The target is the phosphocarrier protein HPr from Chlamydiia: MKENSNQKKTCPSQARAYFVVQNDRGIHTRPATEIVRLASQFKCDLRLNYRKIEVNARSILGILMLEAGKGARILVKAKGDDAEEAILAMKKLASEQFHIKY

The starting nanobody, numbered sequentially rather than by an antibody scheme, is: QVQLQESGGGLVMTGGSLRLSCAVSGRTLDRSIHAWFRQAPGKEREFVSGMDLSDGSTYSADSVKDRFTISRDKTKNTVYLQMNSLKPEDTAVYYCAAEQEYWNPSLGRYVIDLYWGQGTQVTVSS

Folding the sequences together gives this model.
Amino acid sequence: MKENSNQKKTCPSQARAYFVVQNDRGIHTRPATEIVRLASQFKCDLRLNYRKIEVNARSILGILMLEAGKGARILVKAKGDDAEEAILAMKKLASEQFHIKY
Amino acid sequence: QVQLQESGGGLVMTGGSLRLSCAVSGRTLDRSIHAWFRQAPGKEREFVSGMDLSDGSTYSADSVKDRFTISRDKTKNTVYLQMNSLKPEDTAVYYCAAEQEYWNPSLGRYVIDLYWGQGTQVTVSS
């Protein structure tokens, strides 16, 4: 009956998840630099989405344009063979407050 | 090499208007973002307004979004910031910034370079 499976035909991998900005000063230049550094470790296309703005995770100016403050829910979207790994890494980085010590 | 030159700053009264210009020299930029930032004395540099040149999308900080407008003149390779209804808290040095995206075959991905202008002073008096 049902024979139409598109799962394998829709590769490469895609993944998405949210993280919440925990940094008191939000995503300013230092967290933005850490995001770009992480994104550079992967080959997949990485996007960040916040309040109808979607930007390249490798763009410092793009990330700053989000104006994501403490508590902002950021959607991370990844497309490529290493998409799942990139999403997990980004969530981990956010949970560590982008390596910013206060 | 990409170079950015701001102009159009100055002294203006509260409620007045100014238009800042950012002339881009060197390479023609595509797949890039242009943005304006500002820095008041004793404060960190903050985002004001930006444009994604790939699709013309514009974004502005909440504090200025209904007063400031970013635009571009492709023929002059220049980005503008129209500043209306100026307030004393808008007093700052305004910086133009741009990113140039290009393909790096050694890395197998796009790489982004970031450039800043020298800044132009805007002073809003009561």

All structures and binding effects here are computed predictions, not experimental findings.

## Variant 1: Thr28 and Glu99

With binder Thr28 to Ile and Glu99 to Leu, predicted engagement of the target wanes sharply. Thr28 in CDR1 has no steady target contact. Glu99 in CDR3 hydrogen bonds to target Ser59 and the backbone of Ile60 and Leu61, which a leucine side chain cannot do. The variant has no reliable pose, and the starting design remains the template, the best design so far on which each swap is made.

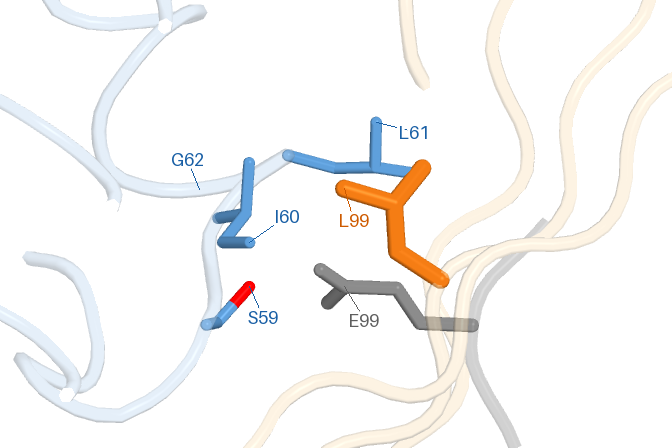
Glu99 to Leu, overlaid on the template's pose, with the old side chain gray, the new one orange and target Ser59, Ile60, Leu61 and Gly62 blue. These views use one predicted model apiece and draw its polar contacts as dashes; the discussion ignores those that don't recur across predictions.

## Variant 2: Leucine at 99

Glu99 to Leu alone in the binder is expected to lower affinity greatly. Again no dependable pose emerges, so this swap is damaging without any change at Thr28. Leucine is roughly the size of glutamate, which suggests that the missing polar tip is the problem.

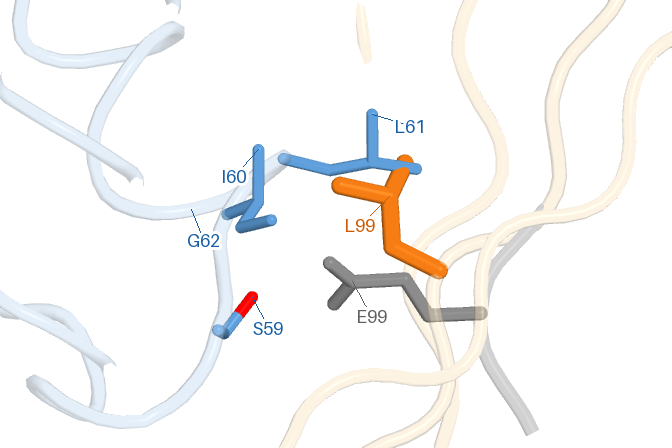
Glu99 to Leu, overlaid on the template's pose beside target Ser59 through Gly62.

## Variant 3: Glycine at 99

Judged against the template, the Glu99 to Gly variant's modelled hold is far looser. Glycine gives up both the hydrogen bonds and the packing against target Ser59 and Leu61, and the binder cannot be placed reliably. Simply making room here does not seem to help.

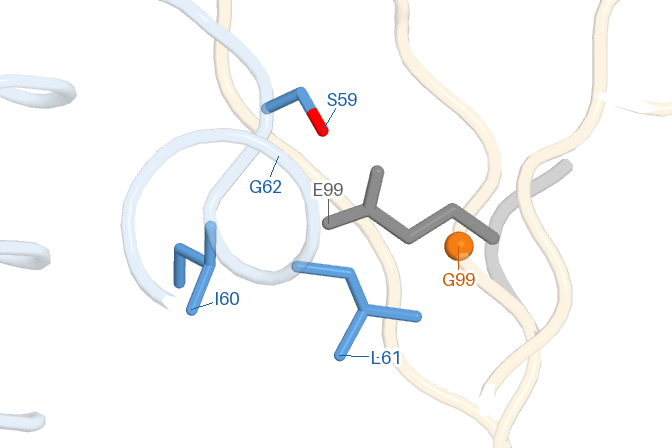
Glu99 to Gly, overlaid on the template's pose beside target Ser59 through Gly62.

## Variant 4: Met51 and Ile112

Met51 to Trp with Ile112 to Gln is estimated to leave binding about the same. Met51 in CDR2 only grazes target Met65, and tryptophan finds no steady contact. In CDR3, Ile112 rests against target Arg58 and Ser59, while glutamine keeps just Arg58. Neither swap is carried forward.

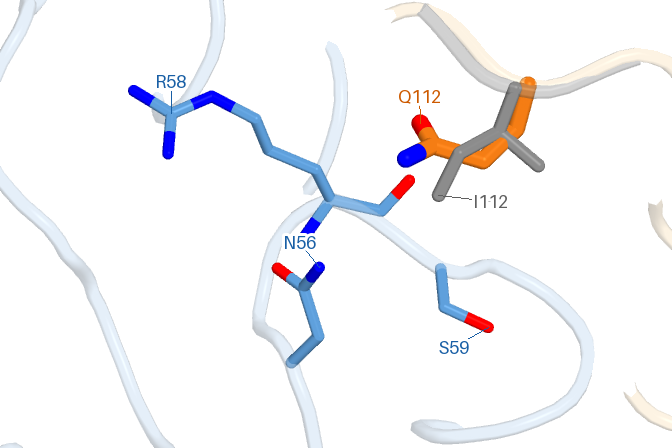
Ile112 to Gln, with target Asn56, Arg58 and Ser59.

## Variant 5: Ile112

Should the binder carry Ile112 to Leu, its affinity is predicted to hold steady. Leucine keeps target Ser59 and lets go of Arg58, the reverse of glutamine. Apparently neither packing contact is essential by itself. The template keeps isoleucine.

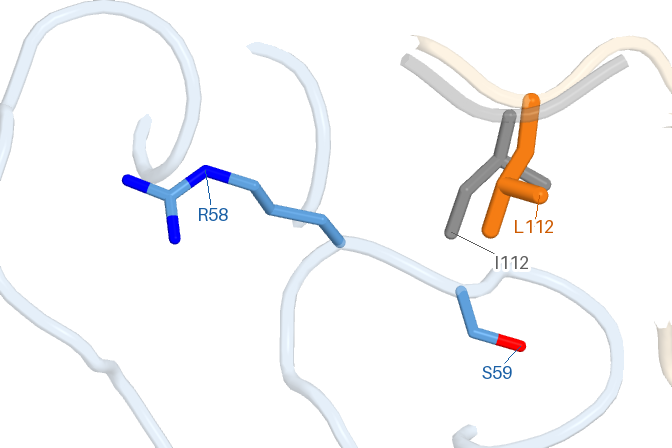
Ile112 to Leu, with target Arg58 and Ser59.

## Variant 6: Glu101

The complex with the binder bearing Glu101 to Asp is likely looser than with the template. This CDR3 glutamate only brushes target Asn56, yet aspartate leaves no trustworthy pose. Since the charge is unchanged, reach or loop shape may matter, but that faint contact does not explain the loss.

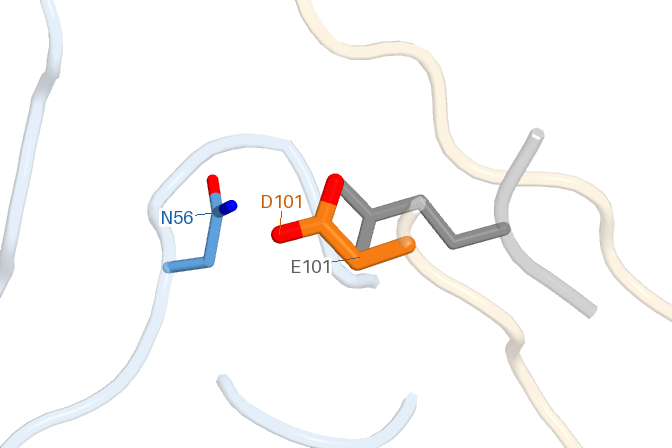
Glu101 to Asp, with target Asn56.

## Variant 7: Gly50 and Glu99

With Gly50 to Leu and Glu99 to Leu, computed engagement weakens. The binder adopts a different pose. Position 50 in CDR2 goes from skimming target Met65 to lying against Thr29 and Ile60, while binder Leu99 meets target Leu61 and Leu64 without the old hydrogen bonds. The new hydrophobic contacts apparently fall short of replacing the polar ones, so both swaps are dropped.

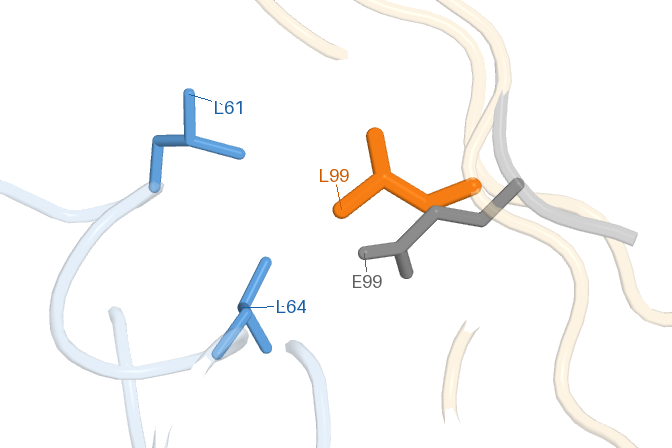
Glu99 to Leu near target Leu61 and Leu64, with the old binder overlaid on the new pose.

## Variant 8: Glutamine at 99

Glu99 to Gln in the binder is expected to raise affinity. Glutamine keeps the hydrogen bond to target Ser59 and the contact with Leu61, although the bonds to the target backbone and the packing against Ser59 go.

The surroundings shift too. Binder Ala35 now meets target Leu61, and binder Phe47 and Tyr59 settle against target Leu64. In exchange, Phe47 leaves target Met65 and Glu67, and Tyr59 leaves target Ile53. A plausible reading is that a neutral amide is cheaper to bury beside these leucines than a carboxylate, while still offering the hydrogen bond that leucine and glycine lack. This variant becomes the template.

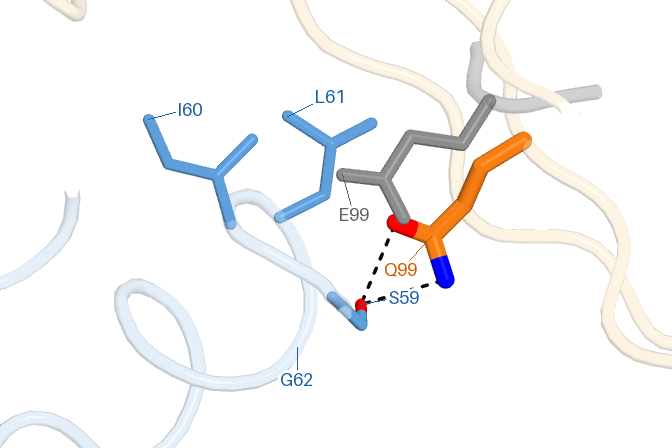
Glu99 to Gln, with target Ser59, Ile60, Leu61 and Gly62.

## Variant 9: Ser54 and Asn104

Against the new template, the variant with Ser54 to Ile and Asn104 to Ser has a much looser predicted hold. Neither Ser54 in CDR2 nor Asn104 in CDR3 steadily touches the target, so contacts do not explain why the variant lacks a credible pose. Altered loop conformation is one possibility.

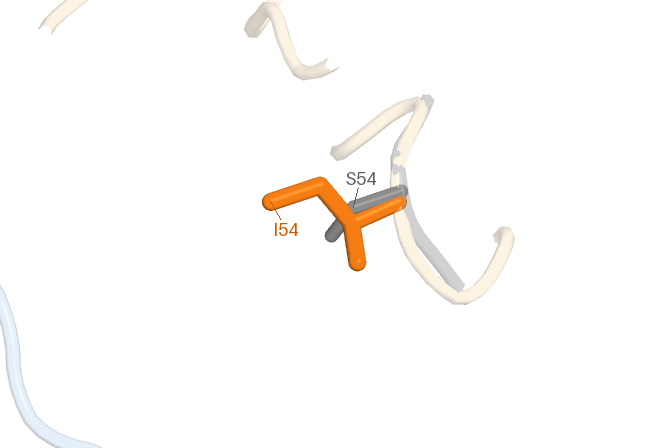
Ser54 to Ile, overlaid on the template's pose, with no target residue close enough to draw.

## Variant 10: Asp52 and Leu114

Asp52 to Glu with Leu114 to Met is estimated to diminish binding greatly. Position 52 in CDR2 still grazes target Met65, and position 114 in CDR3 still sits against target Leu61. However, binder framework residue Phe37 loses target Leu64. The longer side chains may disturb the hydrophobic fit, though neither can be singled out.

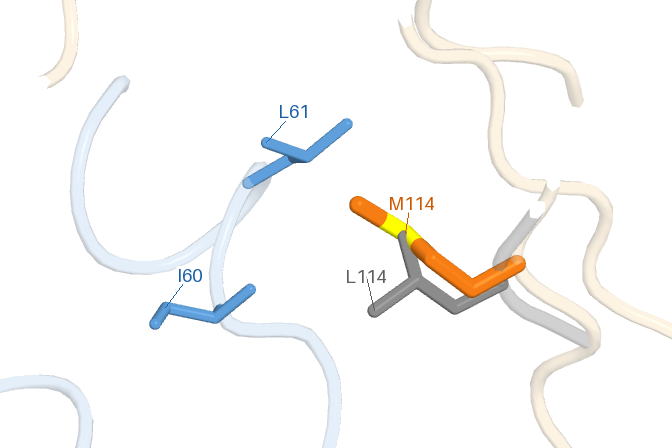
Leu114 to Met, with target Ile60 and Leu61.

## Variant 11: Gln99 and Tyr110

Should the binder carry Gln99 to Glu and Tyr110 to Asp, its affinity is predicted to fall. Glu99 recovers its bonds to the target backbone, while position 110 in CDR3 loses its light touch on target Asp45, Arg47 and Asn56. Binder Tyr59 moves from target Leu64 back to Ile53.

The template's salt bridge from binder Glu101 to target Arg47 also disappears, as does the packing of binder Arg109 against target Arg58. The reversion probably contributes, given variant 8, and the new acid may be unwelcome near target Asp45.

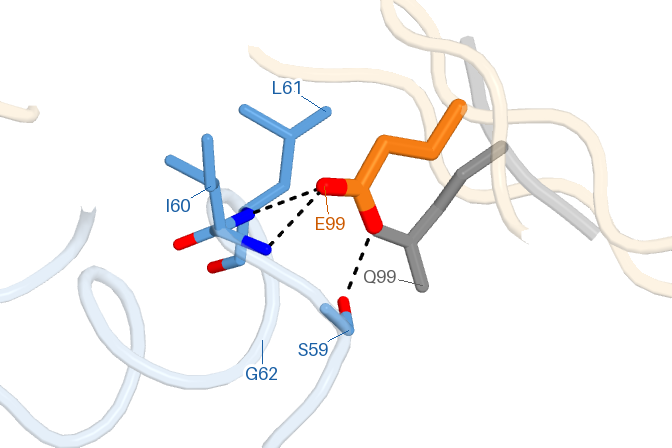
Gln99 to Glu, with target Ser59 through Gly62.

## Variant 12: Gln99 and Ile112

With the binder bearing Gln99 to Ala and Ile112 to Val, the complex is likely far looser. No reliable pose is found. Alanine cannot supply glutamine's hydrogen bond to target Ser59, and valine shortens a side chain that in this template covers target Asn56, Arg58 and Ser59. Earlier variants make position 99 the stronger suspect, but this pair does not separate the effects.

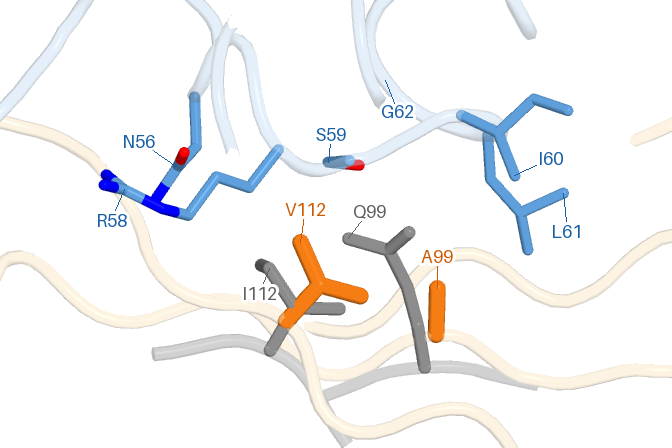
Gln99 to Ala and Ile112 to Val, overlaid on the template's pose near target Asn56 and Arg58 through Gly62.

## Variant 13: Ala98

Modelled engagement by the Ala98 to Leu variant declines. This CDR3 alanine lightly touches target Leu61, whereas the larger leucine makes no steady target contact. Binder Gln99 gains packing against target Ser59, but the added bulk may strain the base of the loop. Alanine stays.

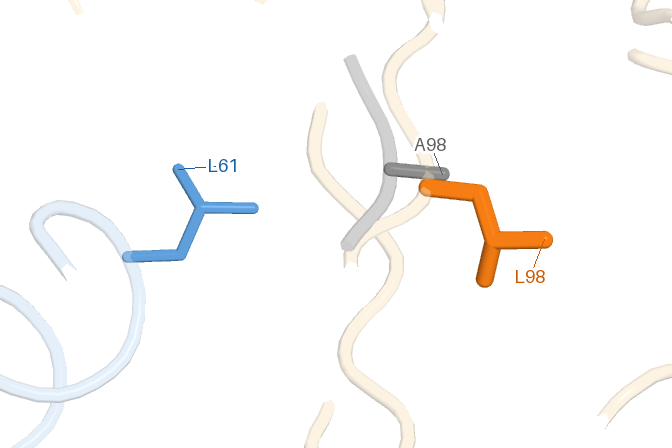
Ala98 to Leu, with target Leu61.

## Variant 14: Ala35 and Tyr110

Ala35 to Ser with Tyr110 to Leu is expected to cut affinity steeply. The variant has no convincing pose. Serine puts a hydroxyl where Ala35 in CDR1 meets the nonpolar target Leu61, and leucine removes the aromatic ring and hydroxyl beside target Asp45, Arg47 and Asn56. Either mismatch could be responsible.

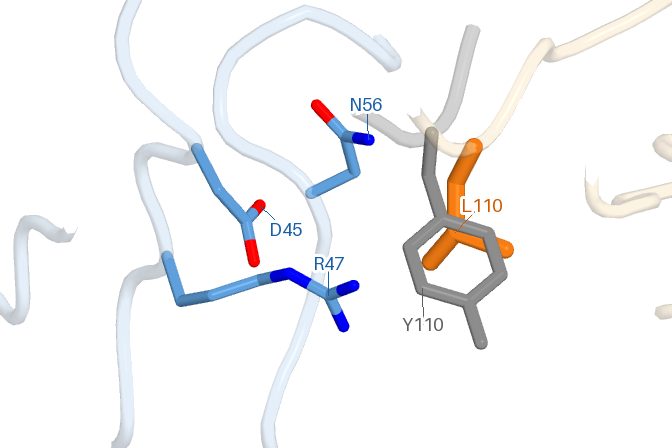
Tyr110 to Leu, with target Asp45, Arg47 and Asn56.

## Variant 15: Tyr110 and Ile112

Compared with the template, the variant with Tyr110 to Val and Ile112 to Tyr has a far weaker computed grip. Its placement is uncertain. Valine may fall short of target Asp45, Arg47 and Asn56, while tyrosine may crowd the space isoleucine fills beside target Arg58 and Ser59.

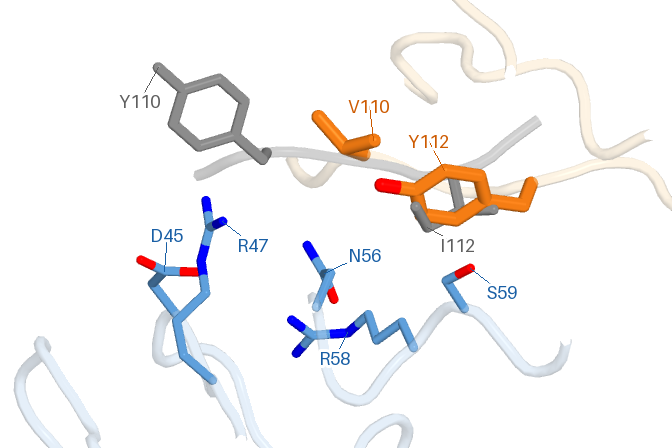
Tyr110 to Val and Ile112 to Tyr, with target Asp45, Arg47, Asn56, Arg58 and Ser59.

## Variant 16: Thr58

Thr58 to Val in the binder is estimated to make little difference to binding. Both side chains only skim target Met65 and Glu67 from CDR2. They have similar shapes, and the hydroxyl seems dispensable. The template keeps threonine.

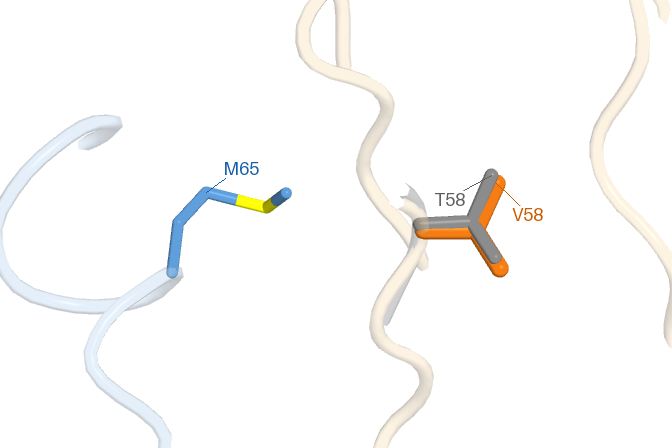
Thr58 to Val, with target Met65.

## Variant 17: Ser57 and Arg109

If the binder carries Ser57 to Asp and Arg109 to Phe, its predicted affinity drops sharply. No dependable pose remains. In the template, Ser57 in CDR2 brushes target Met65, while Arg109 in CDR3 hydrogen bonds to the backbone of target Lys43 and lies against Asp45 and Arg58.

Phenylalanine removes the like charge next to target Arg58, but also forfeits the hydrogen bond and any attraction to Asp45. Aspartate, meanwhile, brings charge toward a nonpolar surface. Both could contribute.

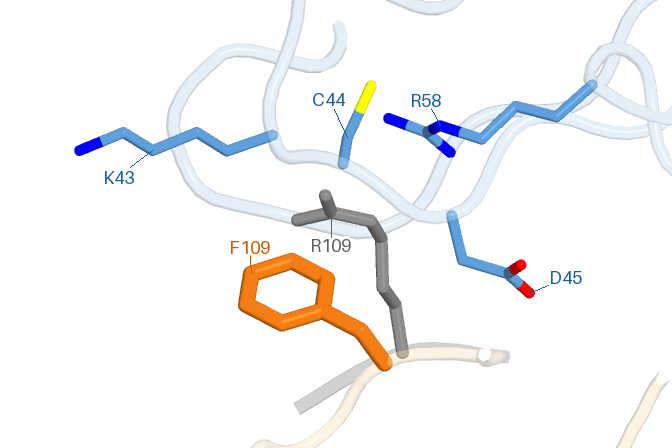
Arg109 to Phe, overlaid on the template's pose near target Lys43, Cys44, Asp45 and Arg58.

## Variant 18: Ser57 and Tyr59

The complex with the binder bearing Ser57 to Leu and Tyr59 to Asn is likely tighter than with the template. Both positions are in CDR2. Where serine only grazes target Met65, leucine rests against Ile53. Asparagine keeps tyrosine's contacts with target Met65 and Glu67, and trades packing against Leu64 for a hydrogen bond to its backbone. Binder Ala97 also regains target Leu61.

Added hydrophobic contact and a new hydrogen bond plausibly account for the gain, though neither swap is tested alone. Both are kept.

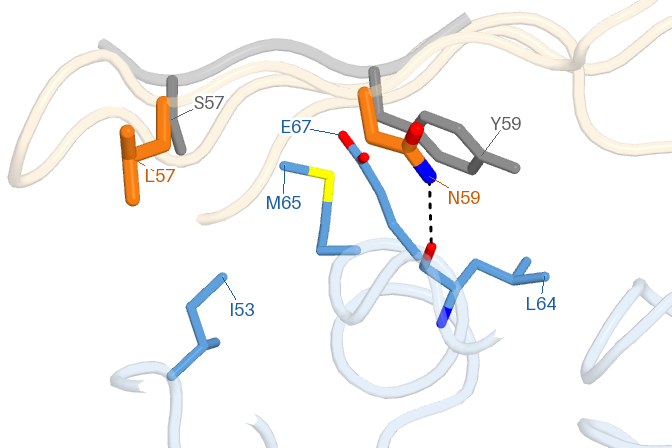
Ser57 to Leu and Tyr59 to Asn, with target Ile53, Leu64, Met65 and Glu67.

## What this target wants

The best design combines Ser57 to Leu, Tyr59 to Asn and Glu99 to Gln. It is predicted to bind far better than the start, with moderate confidence in the modelled interface.

Its sequence is: QVQLQESGGGLVMTGGSLRLSCAVSGRTLDRSIHAWFRQAPGKEREFVSGMDLSDGLTNSADSVKDRFTISRDKTKNTVYLQMNSLKPEDTAVYYCAAQQEYWNPSLGRYVIDLYWGQGTQVTVSS

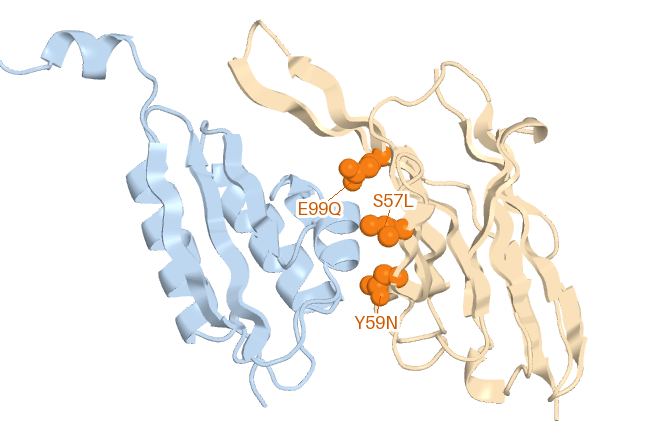
The final complex, with the target pale blue, the binder pale orange and the side chains that differ from the start as orange spheres.

The predictions favor a close nonpolar fit around target Leu61, Leu64 and Met65, supplied by binder Ile33, Ala35, Phe37, Phe47, Ala97 and Leu114. Beside that patch, binder position 99 shows the clearest preference: a polar side chain that reaches target Ser59, with neutral glutamine ahead of glutamate. In CDR2, the favored pair is a hydrophobic Leu57 against target Ile53 and an Asn59 that bonds to the target backbone.

Around the rim, the final model has salt bridges from binder Glu44 to target Arg30 and from binder Glu101 to target Arg47, plus a hydrogen bond from binder Arg109 to the backbone of target Lys43. Binder position 112 looks more forgiving, accepting leucine or glutamine in the starting design.

In the binder, the predictions argue against leucine or glycine at 99, leucine at 98 and a shorter acid at 101. They also suggest caution with Ala35, Asp52, Ser54, Asn104, Arg109, Tyr110 and Leu114, although those warnings come only from paired swaps.